# Designing a minibinder for an ImmA/IrrE family metallo-endopeptidase

The target is an ImmA/IrrE family metallo-endopeptidase from Bacillales.

Target sequence: MIPTQVKVAGIDYTVQEVEGFVEEHELGGQVIYHKGKIKIDSAMCKTKKEQIFVHELTHAIFMEAGYDEQDEDMVNRLSIVLYQVLKDNRLQFGKD

Starting binder: NRPQTPEEQAAAERFIEQFAARVVEADTDGAFERLSDEEAMDIMFVLPFGVVGPPFGITSEEQARRAARELVDEMERRYRERQ

Predicted starting complex, target first:
């Protein structure tokens, strides 16, 4: 299950599931840095939503680390590894 | 800023080892290996501090920076083992 809010380097990012996002934007998700918002297509299956969320979260991690121009291939690889490790350890985002 | 419990510390060390191993394994063309120490620290500092840190009792900047240092060092160690 993806959270409704996550904190990245002290910045609160809200997470919104949006109906029809893939059909309208041809993307599974999007991060909007200046608003602190992550949008995820609501129709994807549970694990795909989680994987796309981690992908967008990784973009936010790079931005908050000071890298406003990001290598999409590096973001993709890192996000896959992050999701695998979190899933394997049953870790929750921003939770106990 | 409270200290980590032994359980939290062990969990953090396990996460660091698993994450570093998976990153190095996935990095077949050396993209992450070519990051400078500074770049790697910048990225890994944010990861434990804001996203993964609280379940491990990592709640301060000092704790997050230490965790990031350990993670980057583990990655470097694994890259050397591949040589």
């Amino acid at each position: 299950m993806i959270p409704t809010q996550v904190k990245v380097a002290g910045i609160d990012y809200t997470v919104q599931e949006v109906e029809g996002f893939v059909e309208e934007h041809e993307l599974g998700g999007q991060v909007i840095y200046h608003k602190g918002k992550i949008k995820i297509d609501s129709a994807m299956c549970k694990t795909k939503k989680e994987q796309i969320f981690v992908h967008e979260l990784t973009h936010a991690i790079f931005m908050e680390a000071g890298y406003d121009e990001q290598d999409e291939d590096m973001v993709n690889r890192l996000s896959i590894v992050l999701y695998q490790v979190l899933k394997d350890n049953r870790l929750q985002f921003g939770k106990d | 800023n409270r200290p980590q419990t032994p359980e939290e510390q062990a969990a953090a060390e396990r996460f660091i080892e698993q994450f570093a191993a998976r990153v190095v394994e996935a990095d077949t063309d050396g993209a992450f290996e070519r990051l400078s120490d500074e770049e790697a620290m910048d990225i890994m500092f944010v990861l434990p501090f804001g996203v993964v840190g609280p379940p491990f009792g990592i709640t301060s900047e000092e704790q997050a920076r230490r965790a990031a240092r350990e993670l980057v060092d583990e990655m470097e160690r694994r890259y050397r083992e591949r040589q």

Every structure and outcome here comes from computer prediction, not from an assay.

## The binder's loops and first two helices

Q: What does changing binder glutamine 4 to arginine do?

A: It is predicted to be neutral. Neither side chain makes steady contact with the target from this N-terminal loop. The starting design remains the running best.

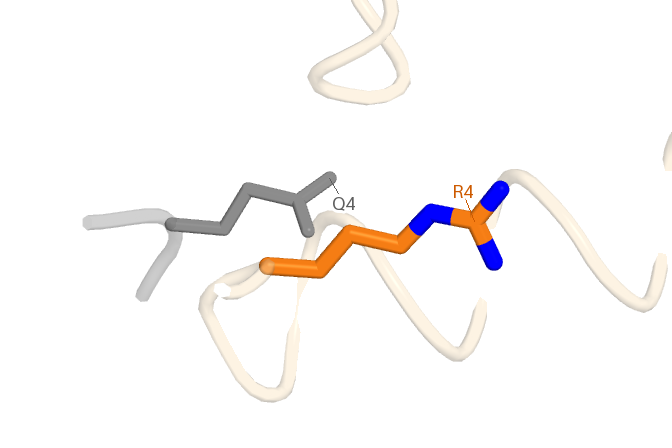
Glutamine 4 to arginine, with no target residue close enough to draw; close-ups show old side chains in gray, new ones in orange and target residues in blue. These views use one predicted model apiece and draw its polar contacts as dashes; the discussion ignores those that don't recur across predictions.

Q: What about alanine 26 to isoleucine, aspartate 27 to glutamate and leucine 35 to tyrosine?

A: Computed binding goes down sharply. Originally, binder Ala26 grazes target Arg77 and Val81, binder Asp27 forms a salt bridge with that arginine, and binder Leu35 rests against target Met74. The mutant cannot be placed reliably. Larger side chains may crowd this patch, but no single change can be blamed.

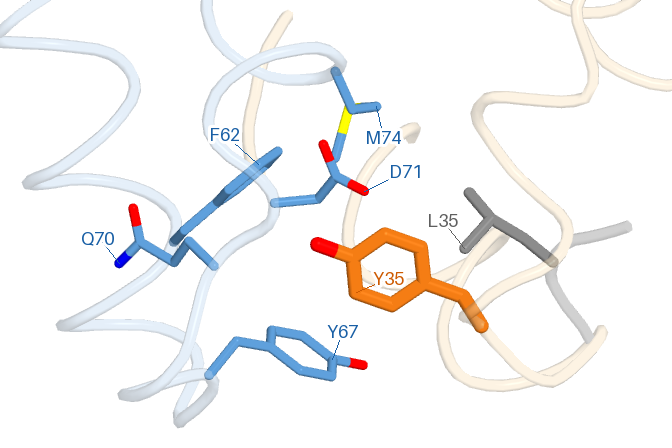
Leucine 35 to tyrosine, with target Phe62, Tyr67 and Met74.

Q: How does the binder fare with arginine 14 to serine, phenylalanine 49 to glutamate and valine 51 to aspartate?

A: It is far less likely to bind, by the model, and its position becomes uncertain. Binder Arg14 has no steady partner, but loop residue Phe49 touches target Ala9, and binder Val51 meets target Leu57 and Ile61. Placing acids against these nonpolar groups is a plausible cause.

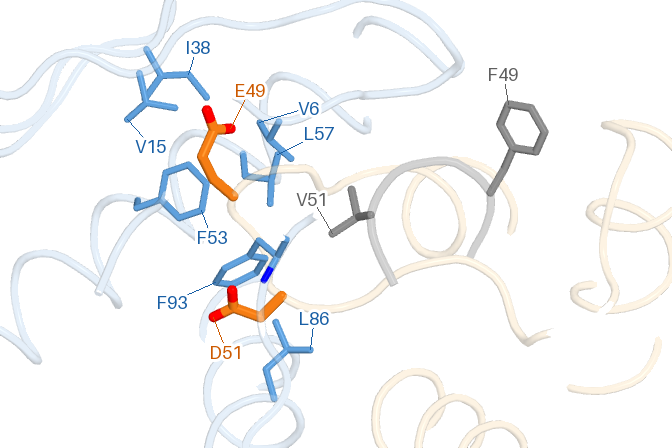
Valine 51 to aspartate and phenylalanine 49 to glutamate, overlaid on the earlier pose, with target residues including Phe53, Leu57 and Phe93.

Q: What if the only change is isoleucine 43 to glutamate, in the binder's second helix?

A: This is predicted to be strongly deleterious. The isoleucine lies against target Phe62 and Tyr67, whereas glutamate yields no convincing complex. Those rings probably offer a carboxylate little in exchange for the water it must shed.

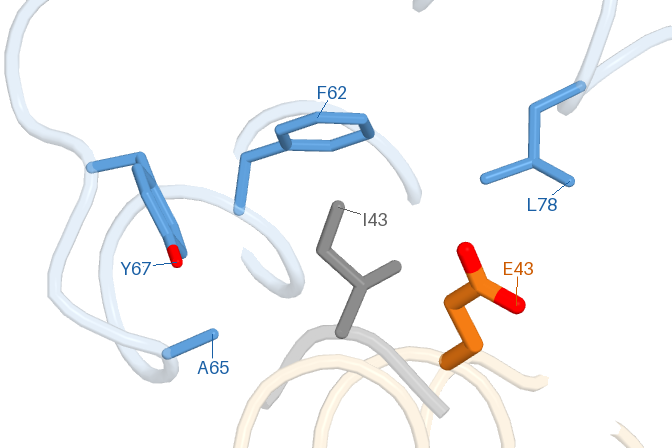
Isoleucine 43 to glutamate, overlaid on the earlier pose, with target Phe62, Ala65, Tyr67 and Leu78.

Q: What follows from changing binder leucine 35 to phenylalanine?

A: Affinity is expected to fall greatly. Leucine contacts target Met74, and the mutant has no dependable placement. Both side chains are hydrophobic, so shape seems to matter: a broad, rigid ring may not fit where leucine does.

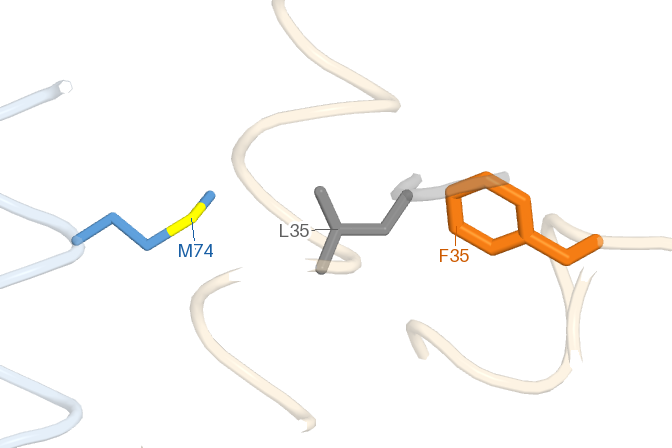
Leucine 35 to phenylalanine, overlaid on the earlier pose, with target Met74.

Q: And glutamine 18 to histidine, in the binder's first helix?

A: The change is predicted to weaken binding severely. Glutamine donates or accepts a hydrogen bond with target Asn89. Histidine can form hydrogen bonds too, but may lack the right reach or angle. The mutant complex is too uncertain to confirm this.

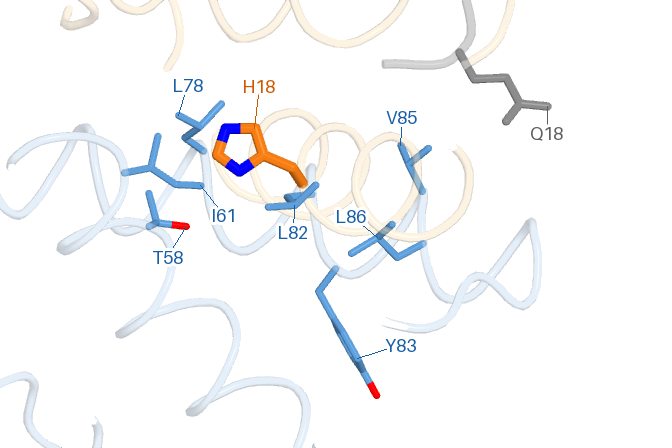
Glutamine 18 to histidine, overlaid on the earlier pose, with target residues including Leu82, Val85 and Leu86.

## Around target Val81 and Tyr67

Q: What happens with binder valine 23 to leucine, alanine 26 to arginine and methionine 44 to alanine?

A: Computed binding goes up, and this mutant becomes the running best, carrying all three changes forward. Binder Leu23 keeps valine's contact with target Val81 and also reaches target Leu78. Binder Arg26 leans on target Ile80, where alanine only skimmed the nearby surface, while binder Ala44 gives up a marginal contact with target Leu78. Longer side chains at 23 and 26 may cover the target helix better, though their effects are not isolated.

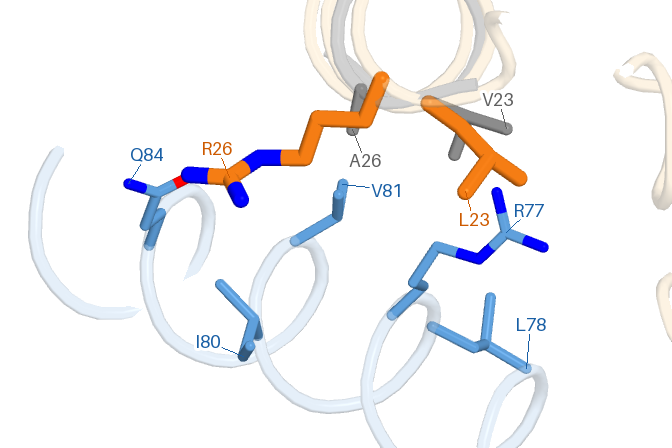
Valine 23 to leucine and alanine 26 to arginine, with target Arg77, Leu78, Ile80, Val81 and Gln84.

Q: What does serine 36 to alanine do to this running best?

A: It is predicted to be highly deleterious. Neither residue holds a contact with the target, yet the binder shifts, separating its Glu39 from target Tyr67 and its Gln18 from target Val85. Direct contacts at 36 do not explain this; perhaps the serine hydroxyl steadies the loop leading into the second helix.

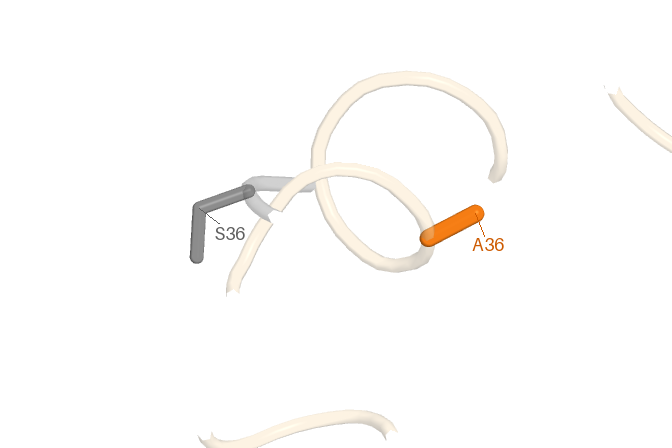
Serine 36 to alanine, with the old binder overlaid on the new pose and no target residue close enough to draw.

Q: What about binder leucine 23 to glycine, isoleucine 43 to leucine and phenylalanine 56 to tyrosine?

A: Together they are expected to reduce affinity greatly. The original residues contact target Leu78 and Val81, target Phe62 and Tyr67, and target Leu91, respectively. No reliable complex emerges for the mutant. Glycine removes a side chain and tends to loosen helices, but either subtler change could also contribute.

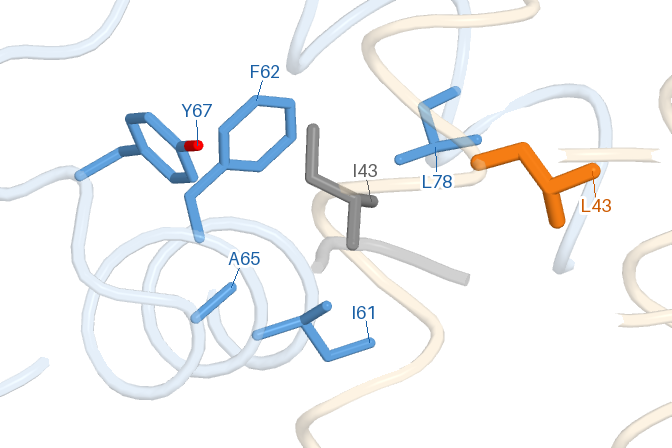
Isoleucine 43 to leucine, overlaid on the earlier pose, with target residues including Phe62, Tyr67 and Leu78.

Q: How does the binder respond to glutamine 18 to tyrosine, phenylalanine 32 to lysine and valine 46 to arginine?

A: Computed binding drops steeply, leaving the placement unresolved. In the running best, Gln18 meets target Val85 and Asn89, binder Phe32 lies against target Met74 and Arg77, and binder Val46 nestles among target Ala9, Ile61, Glu64 and Ala65. Long, charged side chains probably suit these last two sites poorly, and tyrosine may disrupt glutamine's hydrogen bond.

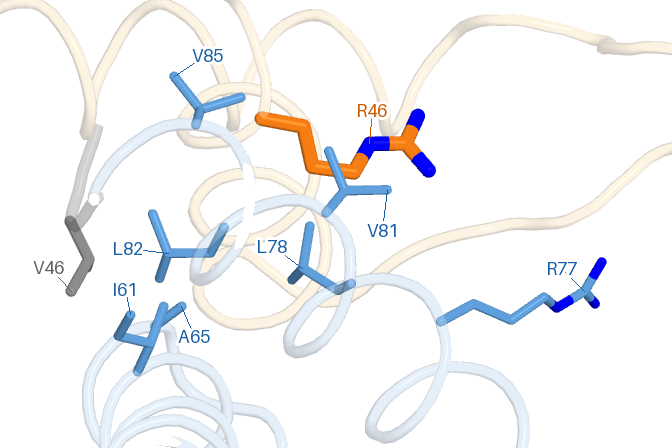
Valine 46 to arginine, overlaid on the earlier pose, with target residues including Ile61, Ala65 and Leu78.

Q: What comes of binder alanine 12 to leucine, aspartate 42 to tyrosine and valine 51 to isoleucine?

A: The combination is predicted to weaken binding. Position 12 stays off the interface. Binder Tyr42 presses against target Ala65 and Tyr67, where aspartate only brushed the alanine. Binder Ile51 retains target Leu57 and Ile61 and adds target Phe93, but binder Val46 loses target Ala9. The contacts give no clear explanation: extra packing does not guarantee a better prediction.

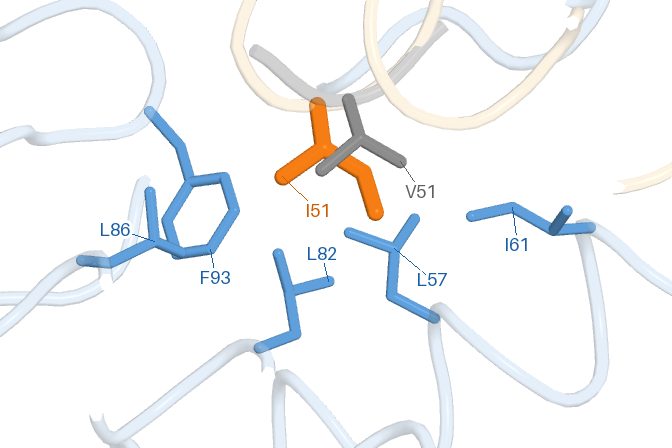
Valine 51 to isoleucine, with target residues including Leu57, Ile61 and Phe93.

## Around target Met74 and Val8

Q: What is the effect of binder alanine 31 to valine?

A: Computed binding is about the same, so alanine stays. Valine keeps the contact with target Met74 and adds target Arg77. Elsewhere, target Leu78 gains binder Ile43 but loses binder Phe19 and Leu23, so gains and losses may cancel.

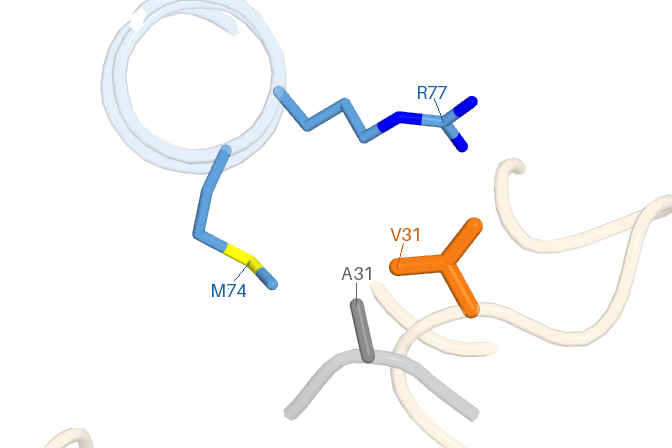
Alanine 31 to valine, with target Met74 and Arg77.

Q: And proline 48 to methionine, at the end of the binder's second helix?

A: This is predicted to be strongly beneficial, and Met48 joins the running best. Neither proline nor methionine contacts the target steadily. Elsewhere, binder Val51 gains target Val8, binder Arg26 gains a backbone hydrogen bond with target Arg77, and binder Leu23 loses target Leu78. The benefit is probably indirect: proline restricts the backbone and lacks an amide hydrogen, so replacing it may let the helix and following loop settle better.

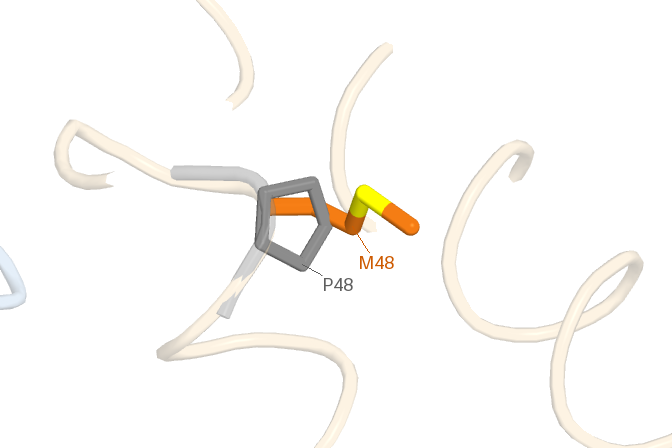
Proline 48 to methionine, with no target residue close enough to draw.

## The binder's helices and the loop at target Met74

Q: What happens with binder phenylalanine 15 to histidine, leucine 23 to methionine and arginine 26 to histidine?

A: By the model, this mutant is much less likely to bind. Binder His15 loses phenylalanine's contacts with target Leu82 and Val85, while binder Met23 keeps target Val81 and adds target Val85. Position 26 trades target Arg77, Ile80 and Val81 for target Gln84 and a hydrogen bond to target Asp88. Binder Gln18 also loses target Val85 and Asn89, suggesting that the first helix slides out of place.

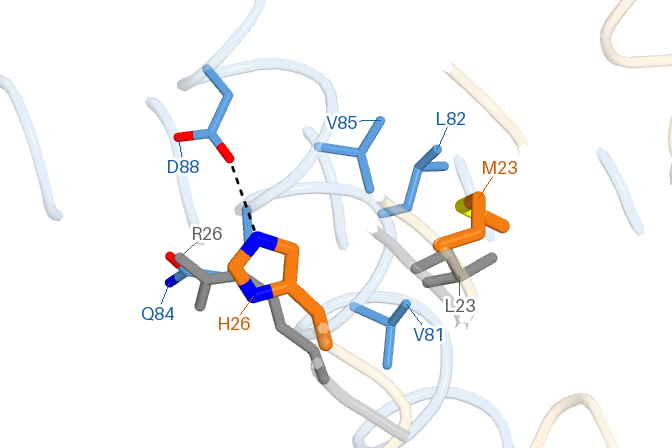
Arginine 26 to histidine and leucine 23 to methionine, with the old binder overlaid on the new pose, near target Val81, Gln84, Val85 and Asp88.

Q: What does isoleucine 43 to glutamate do in the current running best?

A: Computed binding again falls sharply. Isoleucine still sits against target Phe62 and Tyr67, and glutamate again leaves no trustworthy complex. The accumulated changes apparently do not make a charge acceptable here.

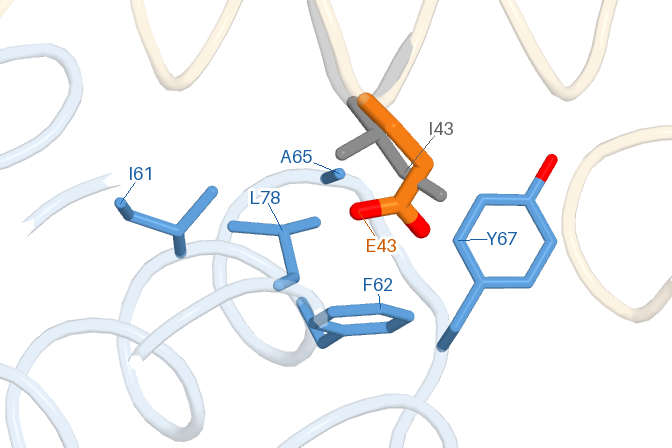
Isoleucine 43 to glutamate, overlaid on the earlier pose, with target residues including Ile61, Phe62 and Tyr67.

Q: What if isoleucine 43 to glutamate comes with glutamine 4 to arginine and valine 52 to isoleucine?

A: The trio is predicted to be severely deleterious, with no clear binding arrangement. Beforehand, binder Gln4 is off the interface and binder Val52 only skims target Leu82, Leu86 and Phe93. Glutamate beside the target's aromatic rings could account for the result, given its effect alone.

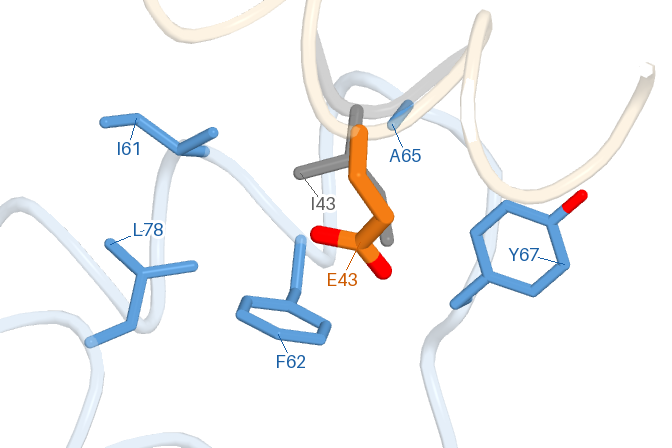
Isoleucine 43 to glutamate in the triple mutant, overlaid on the earlier pose, with target residues including Phe62, Ala65 and Tyr67.

Q: How about binder alanine 31 to serine, leucine 35 to alanine and valine 52 to isoleucine?

A: A large reduction in affinity is expected, and the mutant's placement is doubtful. Binder Ala31 and Leu35 both touch target Met74. Making one polar and shortening the other may uncover that methionine, although a cost from binder Ile52 cannot be excluded.

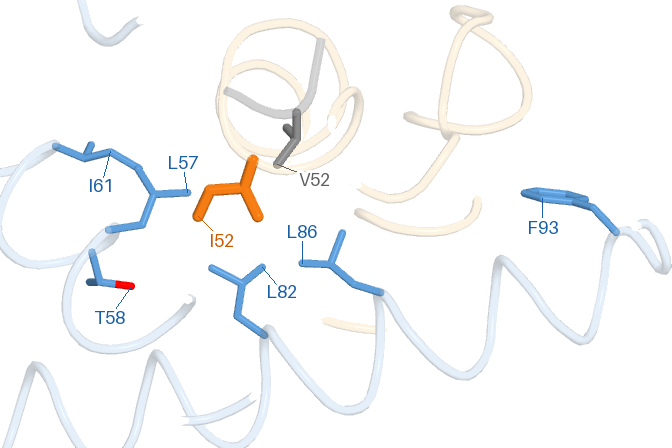
Valine 52 to isoleucine, with target residues including Leu82, Leu86 and Phe93.

Q: What does binder alanine 31 to aspartate do alone?

A: It is predicted to weaken binding greatly. Alanine touches target Met74, while aspartate gives no credible complex. Since valine was tolerated in an earlier running best, charge beside the methionine is a likelier problem than size, even with target Arg77 nearby.

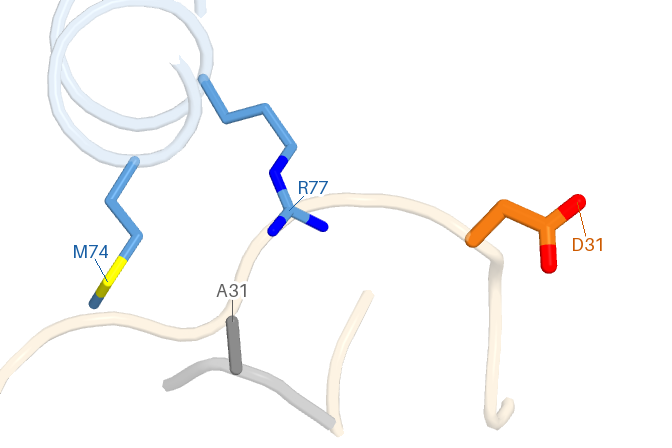
Alanine 31 to aspartate, overlaid on the earlier pose, with target Met74 and Arg77.

Q: What about alanine 10 to arginine, in the binder's first helix?

A: The change is predicted to be neutral and is not kept. Neither residue has a steady target partner, so the added charge probably stays in water.

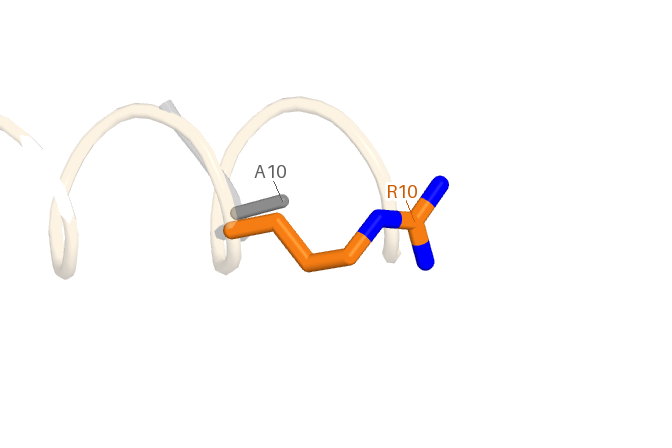
Alanine 10 to arginine, with no target residue close enough to draw.

## The whole interface

The best design carries valine 23 to leucine, alanine 26 to arginine, methionine 44 to alanine and proline 48 to methionine. Its computed binding is far better than the starting binder's, and its interface is predicted with confidence.

Final binder: NRPQTPEEQAAAERFIEQFAARLVERDTDGAFERLSDEEAMDIAFVLMFGVVGPPFGITSEEQARRAARELVDEMERRYRERQ

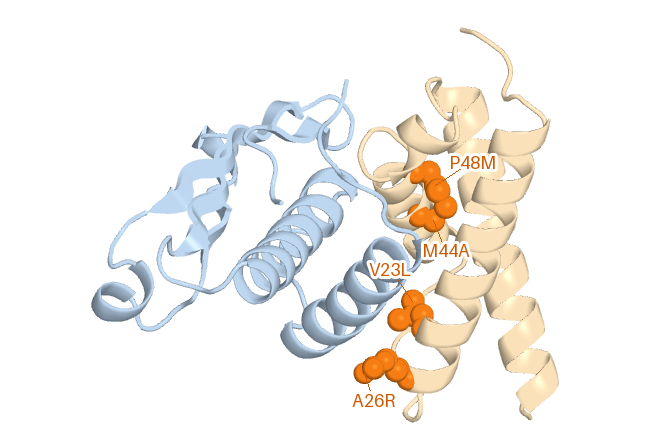
The final complex, with the target in pale blue, the binder in pale orange and side chains that differ from the start as orange spheres.

The predictions favor a broad, well-fitted hydrophobic face. Binder Phe15, Phe19 and Leu23 cover target Leu78, Val81, Leu82 and Val85, and the binder's long Arg26 reaches target Ile80. Binder Ala31, Phe32 and Leu35 surround target Met74. Binder Ile43 meets target Phe62 and Tyr67, while binder Val46, Phe49 and Val51 cover the patch around target Val8, Ala9, Leu57 and Ile61.

The favored designs also keep specific polar pairings: binder Gln18 with target Asn89, binder Arg22 with target Asp88, and binder Asp27 and Asp29 with target Arg77. Away from direct contact, the predictions prefer serine to alanine at binder position 36 and methionine to proline at 48. They disfavor an acid at 31 or 43, phenylalanine at 35 and histidine at 18. Charges at 32, 46, 49 and 51 also look risky, though that evidence comes only from combined changes.